A nanobody against thioredoxin-2: design review of the binding site and the mutants tried on it

The target is TXN2 from Flustrina, a mitochondrial thioredoxin whose family uses a W-C-G-P-C motif to reduce disulfide bonds.

Target sequence, TXN2: MALRQTAFKILNGKVWGQSLKCQQVVGRLHHGMQQRFIQTSLTNLDKFEVINIQDEKHFEEHVTQSKTPVVLDFHATWCGPCKLLAPRLEKVLSNHANPVNLVKVDVDKFEDLAIKYRVQGVPAIFAIKDGRVVDKFVGLKEEDIIEGFVEKLTS

Starting nanobody, the first template: QVQLVESGGGSVQAGGSLRLSCAASGYISSINAMAWFRQAPGKGDERVAVIDTSTGDTNYADSVKGRFTISQDNAKNTVYLQMNSLKPEDTALYYCASAVLVPEGYVSWNWGQGTQVTVSS

This is the structural model for those sequences.
């Protein structure tokens, strides 16, 4: 119990902070060129972020007000299929040509958000474009289904 | 196919105690967690307490921390909610719920019928 609580705090705090720093440092590289373009091009494979929502402001910034498409993952610590799905989502998103952030919401910490999105079972995965739900699925899915889900979101 | 039978509700004066019970039957191997929810008049559902049935880990709503305790008796497939230092704002219909893994590969809440708790000042 104590180890699990410590790991949760570390992941939420450290992962978020590290992702922001990496995003800030990663510059754009163009052909003015080759060196700047190389830096931007070479880092695109690491540009997707996994964001664990810590408060309503995080949700607004990374989901409601996001200018890029988002995959929103509602989950719970007691949810076995959630634990199996998470690495599949990350693998698909990390291999996807266009960076799409994965935003994770713990339904036990954010019950009002789960209610707003009418989450009745976990894992529940939403495709978000311009702050609006454009597609969803519920339950454990294979990588090929997830790949199609993300492709439709970014097409 | 999990059935939940709740008991232990009733009326009590503020400061008093009640213990709710929820017995689970049927396909209990599919249960990942057990919880107590409540719905006060004119309000939405609030999860009061949850217990991960495999690890025993618990979590509580801030409104009840230190006053309510969820526990389980695996031999009886039963969870309890010990409610101490009850307040009038604890008045609600209390639901037992089981987090059930379904064949479609997700976990959702399976609800009991609820038991009324009334706390008078």
């Amino acid at each position: 119990m104590a180890l699990r609580q410590t790991a949760f705090k570390i992941l939420n705090g450290k992962v978020w902070g590290q992702s922001l720093k990496c995003q800030q440092v990663v510059g754009r590289l163009h052909h003015g060129m080759q060196q700047r373009f190389i830096q931007t091009s070479l880092t695109n494979l690491d540009k997707f972020e996994v964001i664990n929502i810590q408060d309503e402001k995080h949700f607004e910034e990374h989901v409601t007000q996001s200018k890029t498409p988002v995959v929103l993952d509602f989950h719970a610590t007691w949810c076995g299929p959630c634990k199996l799905l998470a690495p599949r989502l990350e693998k698909v998103l990390s291999n996807h040509a266009n960076p799409v952030n994965l935003v994770k919401v713990d339904v036990d910490k954010f019950e009002d958000l789960a209610i707003k999105y009418r989450v009745q079972g976990v894992p529940a995965i939403f495709a978000i474009k311009d702050g609006r739900v454009v597609d969803k699925f519920v339950g454990l899915k294979e990588e090929d289904i997830i790949e199609g889900f993300v492709e439709k979101l970014t097409s | 196919q999990v059935q939940l039978v709740e008991s232990g509700g009733g009326s009590v004066q503020a400061g008093g105690s009640l213990r709710l019970s929820c017995a689970a039957s049927g396909y209990i191997s599919s249960i990942n967690a057990m919880a107590w929810f409540r719905q006060a008049p004119g309000k939405g559902d609030e999860r009061v307490a949850v217990i991960d049935t495999s690890t025993g880990d618990t979590n509580y709503a801030d409104s009840v921390k230190g006053r309510f305790t969820i526990s389980q008796d695996n031999a009886k497939n039963t969870v309890y909610l010990q409610m101490n230092s009850l307040k009038p704002e604890d008045t609600a219909l209390y639901y037992c719920a089981s987090a059930v893994l379904v064949p479609e590969g997700y976990v959702s809440w399976n609800w009991g019928q609820g038991t009324q708790v009334t706390v008078s000042s």

Residues are numbered sequentially along each chain as shown, so the nanobody numbers follow no antibody scheme. Everything below, structures and outcomes alike, was computed by a prediction model; no binding was measured in any assay.

The site on the target surrounds its active-site motif. W78 and C79 lie in a loop, and G80, P81 and K83 begin the helix after it. Beside them are the loop residues V107 and D108, with E111 on a nearby helix, then the loop from Q120 to P123, and finally V138 on a strand leading into G139 and L140. The surface is largely hydrophobic, with exposed backbone in its loops and a few charges at its edge.

In the starting model, the nanobody covered this surface mostly with CDR3. A99, V107 and W109 sat against target W78, L101 against P81, and Y106 against V138 and G139. Two backbone-to-backbone hydrogen bonds tied the loop down, G105 to target L140 and V107 to target V122. From CDR1, A33 also touched W78, and framework R47 formed salt bridges with target D108 and E111.

The first mutant, D57V/S108L, joined a CDR2 swap to a CDR3 swap. It was a far poorer predicted binder, and the template was kept. D57 had made no steady contact with the target, while S108 had only brushed Q120 and G121. The mutant gave no reliable pose, so its new contacts cannot be read. Leucine's loss of polarity beside Q120 may have hurt, but the two swaps were not separated.

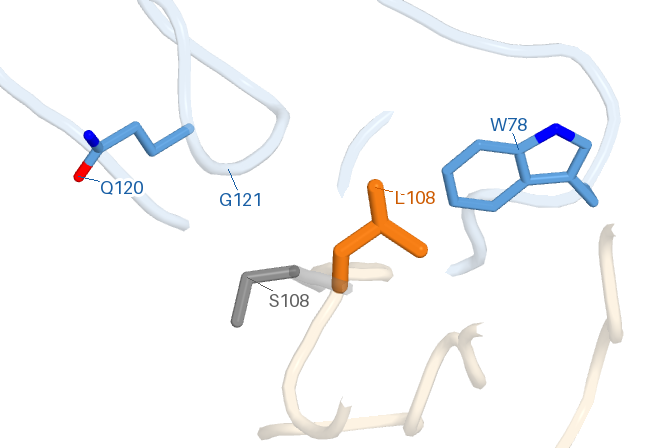
Close-up of S108L laid onto the earlier design's pose, with the old side chain gray, the new one orange, and target residues W78, Q120 and G121 blue. Each close-up shows one of several predicted models, with close polar atoms joined by dashes; the discussion ignores those that don't recur across predictions.

Next came G105E, in CDR3. The modelled interface deteriorated, and the template did not change. G105 had held target L140 through a backbone-to-backbone hydrogen bond. With glutamate there, the model no longer settled on a trustworthy pose, so the fate of that bond is unknown. A plausible reason is that a large, charged side chain was hard to fit where glycine had none.

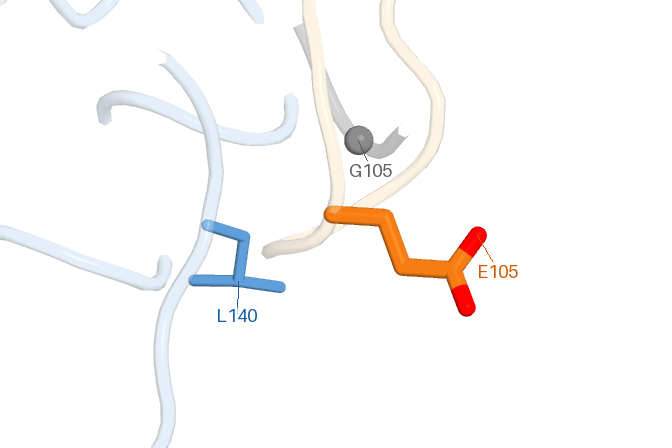
Close-up of G105E laid onto the earlier design's pose, with target residue L140.

N32Q lengthened a CDR1 side chain while keeping its amide. Predicted affinity was higher, and this mutant became the template. N32 had lain only lightly against target W78, C79, G80 and P81; Q32 made a hydrogen bond to the backbone of G80. The extra length probably let the same polar group reach the target. The pose moved as well, and Y106 lost its contact with G139.

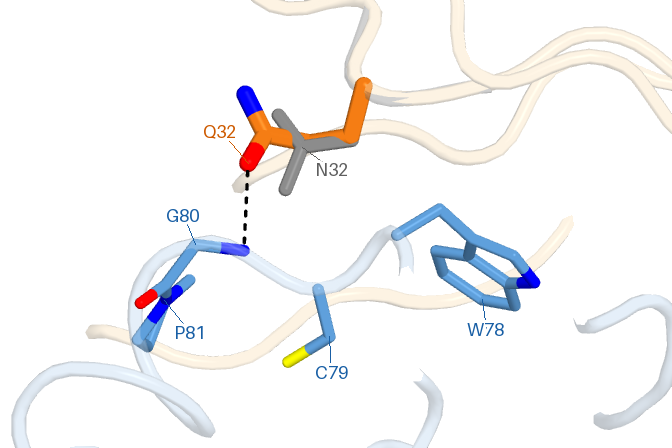
Close-up of N32Q, with the old binder laid onto the new pose, near target residues W78, C79, G80 and P81.

A99G/S108T changed two CDR3 positions of that template. It was a better predicted binder and was carried forward. G99 gave up the contact A99 had made with target W78, whereas T108 gained a hydrogen bond to the backbone of Q120, which S108 had merely grazed. In the shifted pose, V50 also reached W78, and the backbone of R47 hydrogen-bonded to target E111. The new polar contact at 108 may have contributed, but the pair does not show which swap mattered.

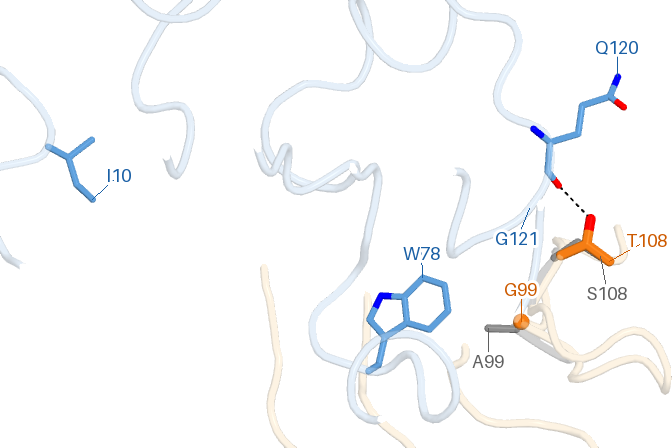
Close-up of A99G and S108T, with target residues I10, W78, Q120 and G121.

G105D returned to the glycine facing target L140, this time with a shorter acid. Predicted affinity was essentially unchanged, and the template stayed as it was. D105 kept the backbone-to-backbone hydrogen bond with L140 and added side-chain contact with the same residue, while V107 picked up C79 as the pose shifted. These extra contacts brought no predicted gain, and the contacts do not say why.

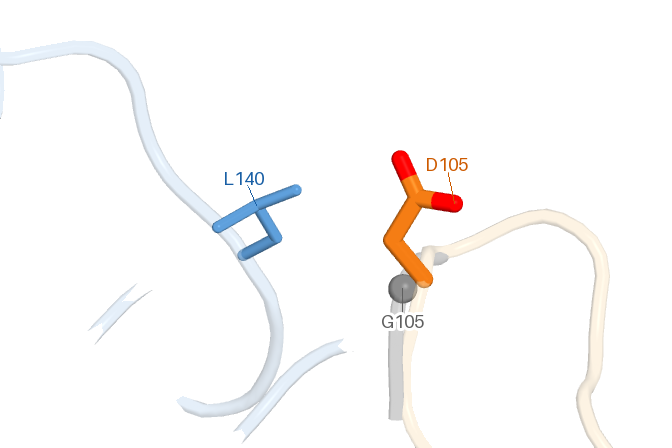
Close-up of G105D, with the old binder laid onto the new pose, beside target residue L140.

Y106N/V107T made two neighboring CDR3 residues smaller or more polar. The modelled interface deteriorated badly, and the mutant was dropped. In the template, Y106 rested against target G121 and V138, while V107 touched W78 and P81 and shared a backbone-to-backbone hydrogen bond with V122. No dependable pose remained. Swapping an aromatic ring and a hydrophobic side chain for polar groups probably suited this hydrophobic surface poorly, though the shares of the two swaps are unknown.

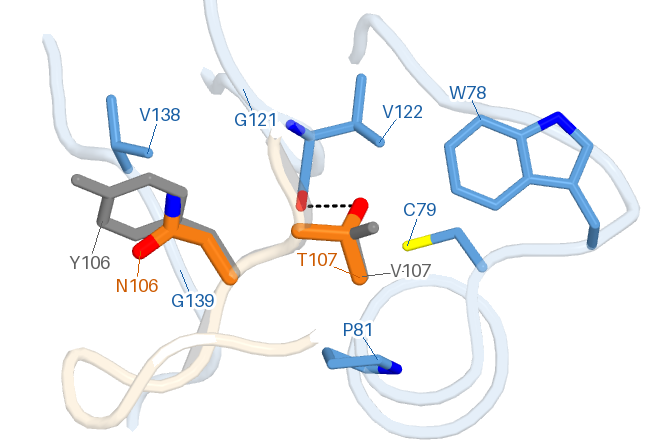
Close-up of Y106N and V107T, with target residues W78, C79, P81, G121, V122, V138 and G139.

A33M/T108Q enlarged one residue in CDR1 and another in CDR3. It proved a much poorer predicted binder, so the template stood. M33 still touched target W78, as A33 had, but Q108 lost T108's hydrogen bond to the Q120 backbone and only skimmed Q120 and G121. V50 also came away from W78, and R47 lost its backbone hydrogen bond to E111. The added bulk may have pushed the binder out of place, but the result cannot be assigned to either swap.

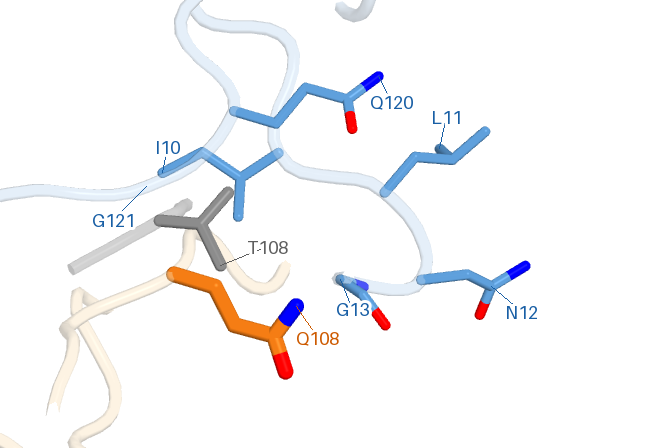
Close-up of T108Q, with the old binder laid onto the new pose, near target residues I10, L11, N12, G13, Q120 and G121.

Q32A/E104D shortened a side chain in CDR1 and another in CDR3. Predicted affinity was far lower, and neither swap was kept. A32 could not make Q32's hydrogen bond to the G80 backbone and touched only W78, lightly. D104 stayed at the margin, near target G139 and L140. Y106 gained G139, but V50 lost W78 and V107 lost P81. Losing the amide at 32 is a likely part of the cost, though E104D came with it.

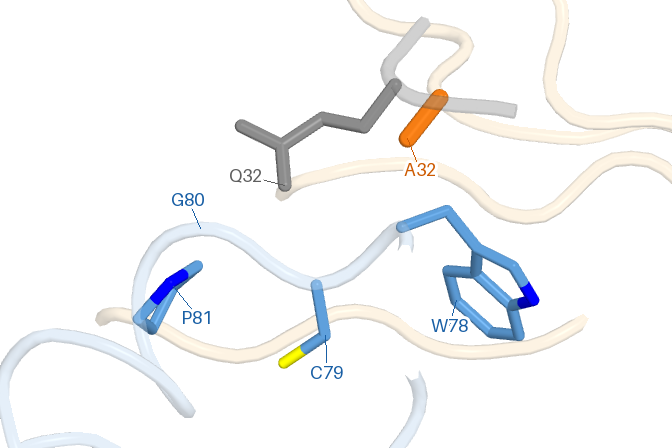
Close-up of Q32A, with target residues W78, C79, G80 and P81.

A33L tested a larger hydrophobic residue at the CDR1 position against target W78. On its own, this swap made the modelled interface much worse, and the template held. A33 had fitted against W78; with L33 the model gave no pose worth reading. Since both residues are hydrophobic, size is the likelier problem.

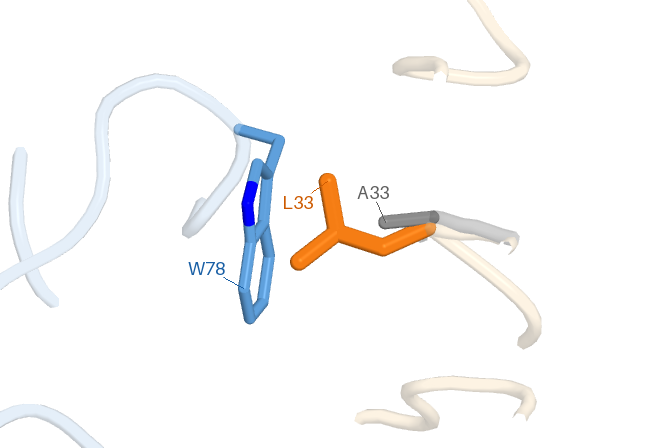
Close-up of A33L laid onto the earlier design's pose, with target residue W78.

Y106W/T108I put a larger aromatic and a branched hydrophobic residue into CDR3. The result was a far poorer predicted binder, and the template was retained. W106 kept G121 and V138 and added G139, so contact at 106 actually grew. I108, however, lost the hydrogen bond to the Q120 backbone, and V50 no longer touched W78. The missing polar group at 108 may explain part of the fall, but W106 cannot be cleared.

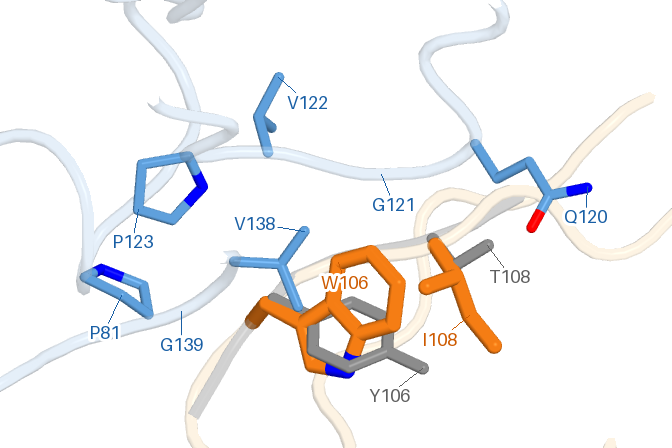
Close-up of Y106W and T108I, with target residues P81, Q120, G121, V122, P123, V138 and G139.

Y106T replaced the tyrosine alone. Predicted affinity was lower, and the template was not updated. T106 still met target G121 and V138, and R47 gained contact with E111, but the pose shifted and T108 lost its hydrogen bond to the Q120 backbone. Threonine's smaller, non-aromatic side chain probably covered the surface less well than tyrosine.

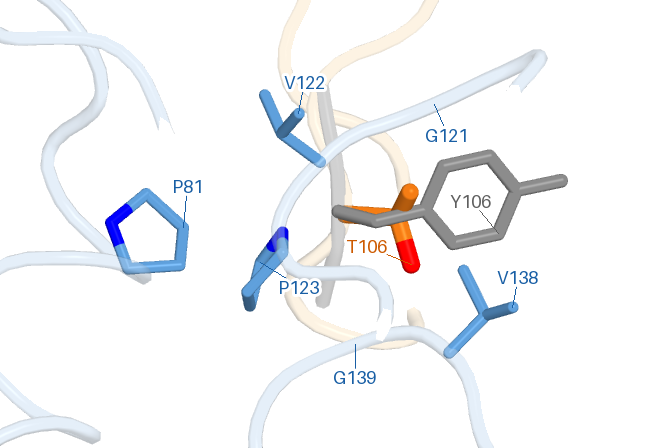
Close-up of Y106T, with target residues P81, G121, V122, P123, V138 and G139.

V107I added a single carbon to the CDR3 side chain beside the active-site motif. The modelled interface nevertheless became far worse, and valine stayed in the template. I107 kept W78, P81 and the backbone-to-backbone hydrogen bond with V122, and it gained C79; Y106 gained G139. The listed contacts therefore do not explain the drop. Slight overcrowding is possible, but only a guess.

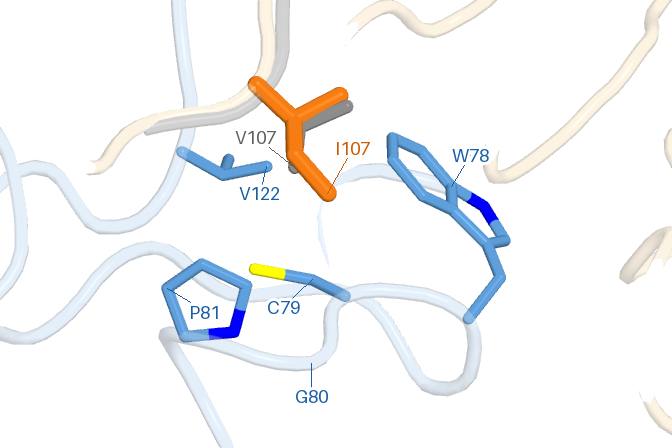
Close-up of V107I, with target residues W78, C79, G80, P81 and V122.

V102T/G105E brought glutamate back to 105, now on the improved template and alongside a second CDR3 swap. Predicted affinity was higher, and this mutant became the template. Position 102 had no steady target contact before or after. E105 kept the backbone-to-backbone hydrogen bond with target L140 and laid its side chain against that residue, while V107 gained C79. G105E alone had failed on the starting design; whether V102T or the altered background made the difference cannot be told.

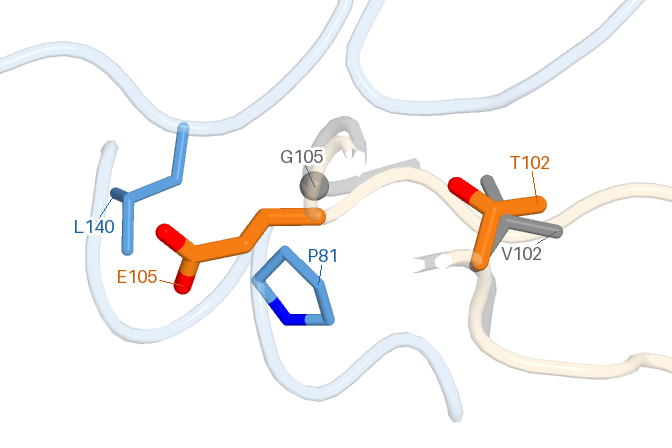
Close-up of V102T and G105E, with the old binder laid onto the new pose, near target residues P81 and L140.

L101H/E104Y altered two more positions in CDR3. It was a much poorer predicted binder, and the template remained in place. H101 still touched P81, as L101 had, but Y104 lost the light contact E104 had made with G139 and L140, and the pose moved. Histidine's greater polarity may suit P81 less well than leucine; the paired swaps leave that unproven.

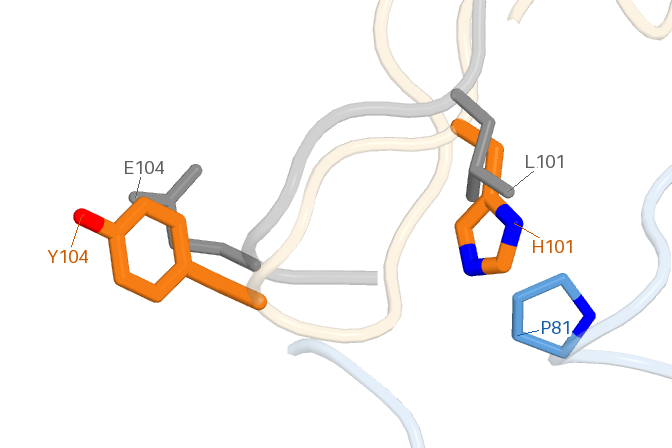
Close-up of L101H and E104Y, with target residue P81.

A35L enlarged a CDR1 residue that had no steady contact with the target. The modelled interface improved, and the swap was carried forward. L35 itself only grazed D108. The clearer changes came elsewhere as the pose shifted: D52 formed a salt bridge with target K83, and W109 gained V107 and Q120. The benefit may therefore be indirect, through a changed binder position.

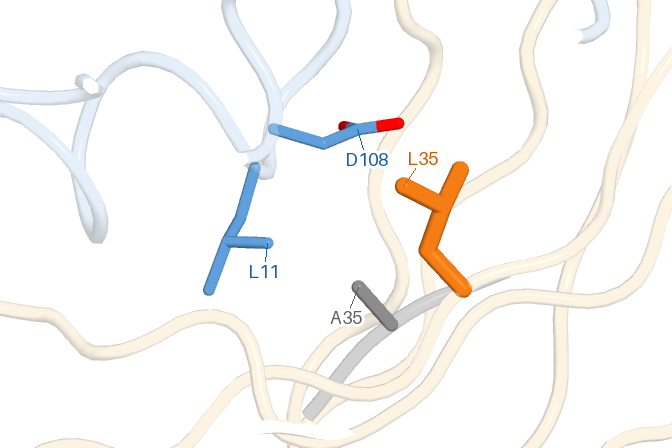
Close-up of A35L, with target residues L11 and D108.

That A35L mutant is the overall best design, carrying N32Q, A35L, A99G, V102T, G105E and S108T. It is predicted to be a far better binder than the starting nanobody, with a confident modelled interface.

Final nanobody sequence: QVQLVESGGGSVQAGGSLRLSCAASGYISSIQAMLWFRQAPGKGDERVAVIDTSTGDTNYADSVKGRFTISQDNAKNTVYLQMNSLKPEDTALYYCASGVLTPEEYVTWNWGQGTQVTVSS

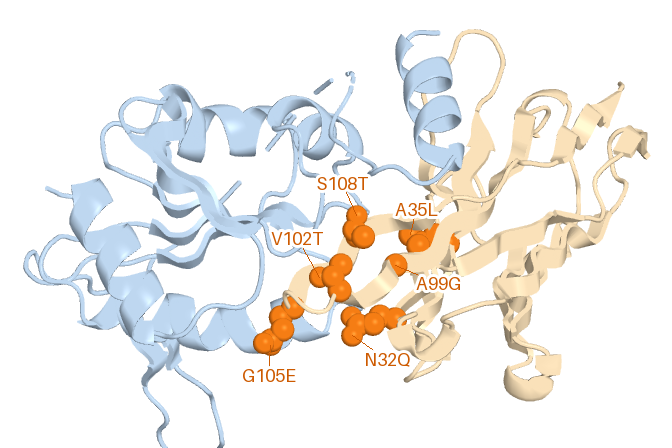
The whole final complex, with the target pale blue, the binder pale orange, and the side chains that differ from the start shown as orange spheres.

What the predictions favor for this target is a close-fitting hydrophobic center with polar ties to the loop backbones around it. At the center, binder position 33 should stay small against W78: leucine failed alone, and methionine failed in a pair. Position 107 favors valine, which keeps the backbone bond to V122; isoleucine failed alone despite keeping its contacts, and threonine failed with a partner. Position 106 favors tyrosine against G121 and V138. Threonine was worse by itself, while asparagine and tryptophan were tested only in losing pairs. Leucine at 101 suits P81, though histidine was never tried alone.

Around that center, position 32 wants an amide long enough to reach the G80 backbone. Glutamine beat asparagine directly, and alanine lost in a pair. Position 108 appears to want a compact hydroxyl side chain near Q120: threonine came in with A99G, while leucine, isoleucine and glutamine each failed alongside another swap. Position 105 should preserve the backbone bond to L140. Glutamate there depended on its setting, and aspartate was neutral. Leucine at 35 helped without much direct contact, so a residue behind the interface can matter too. R47, D52 and W109 also make contacts in the final model, but were never varied. The main things to avoid are added bulk at 33 or 107, loss of the aromatic ring at 106, and the assumption that more contacts must mean stronger predicted binding.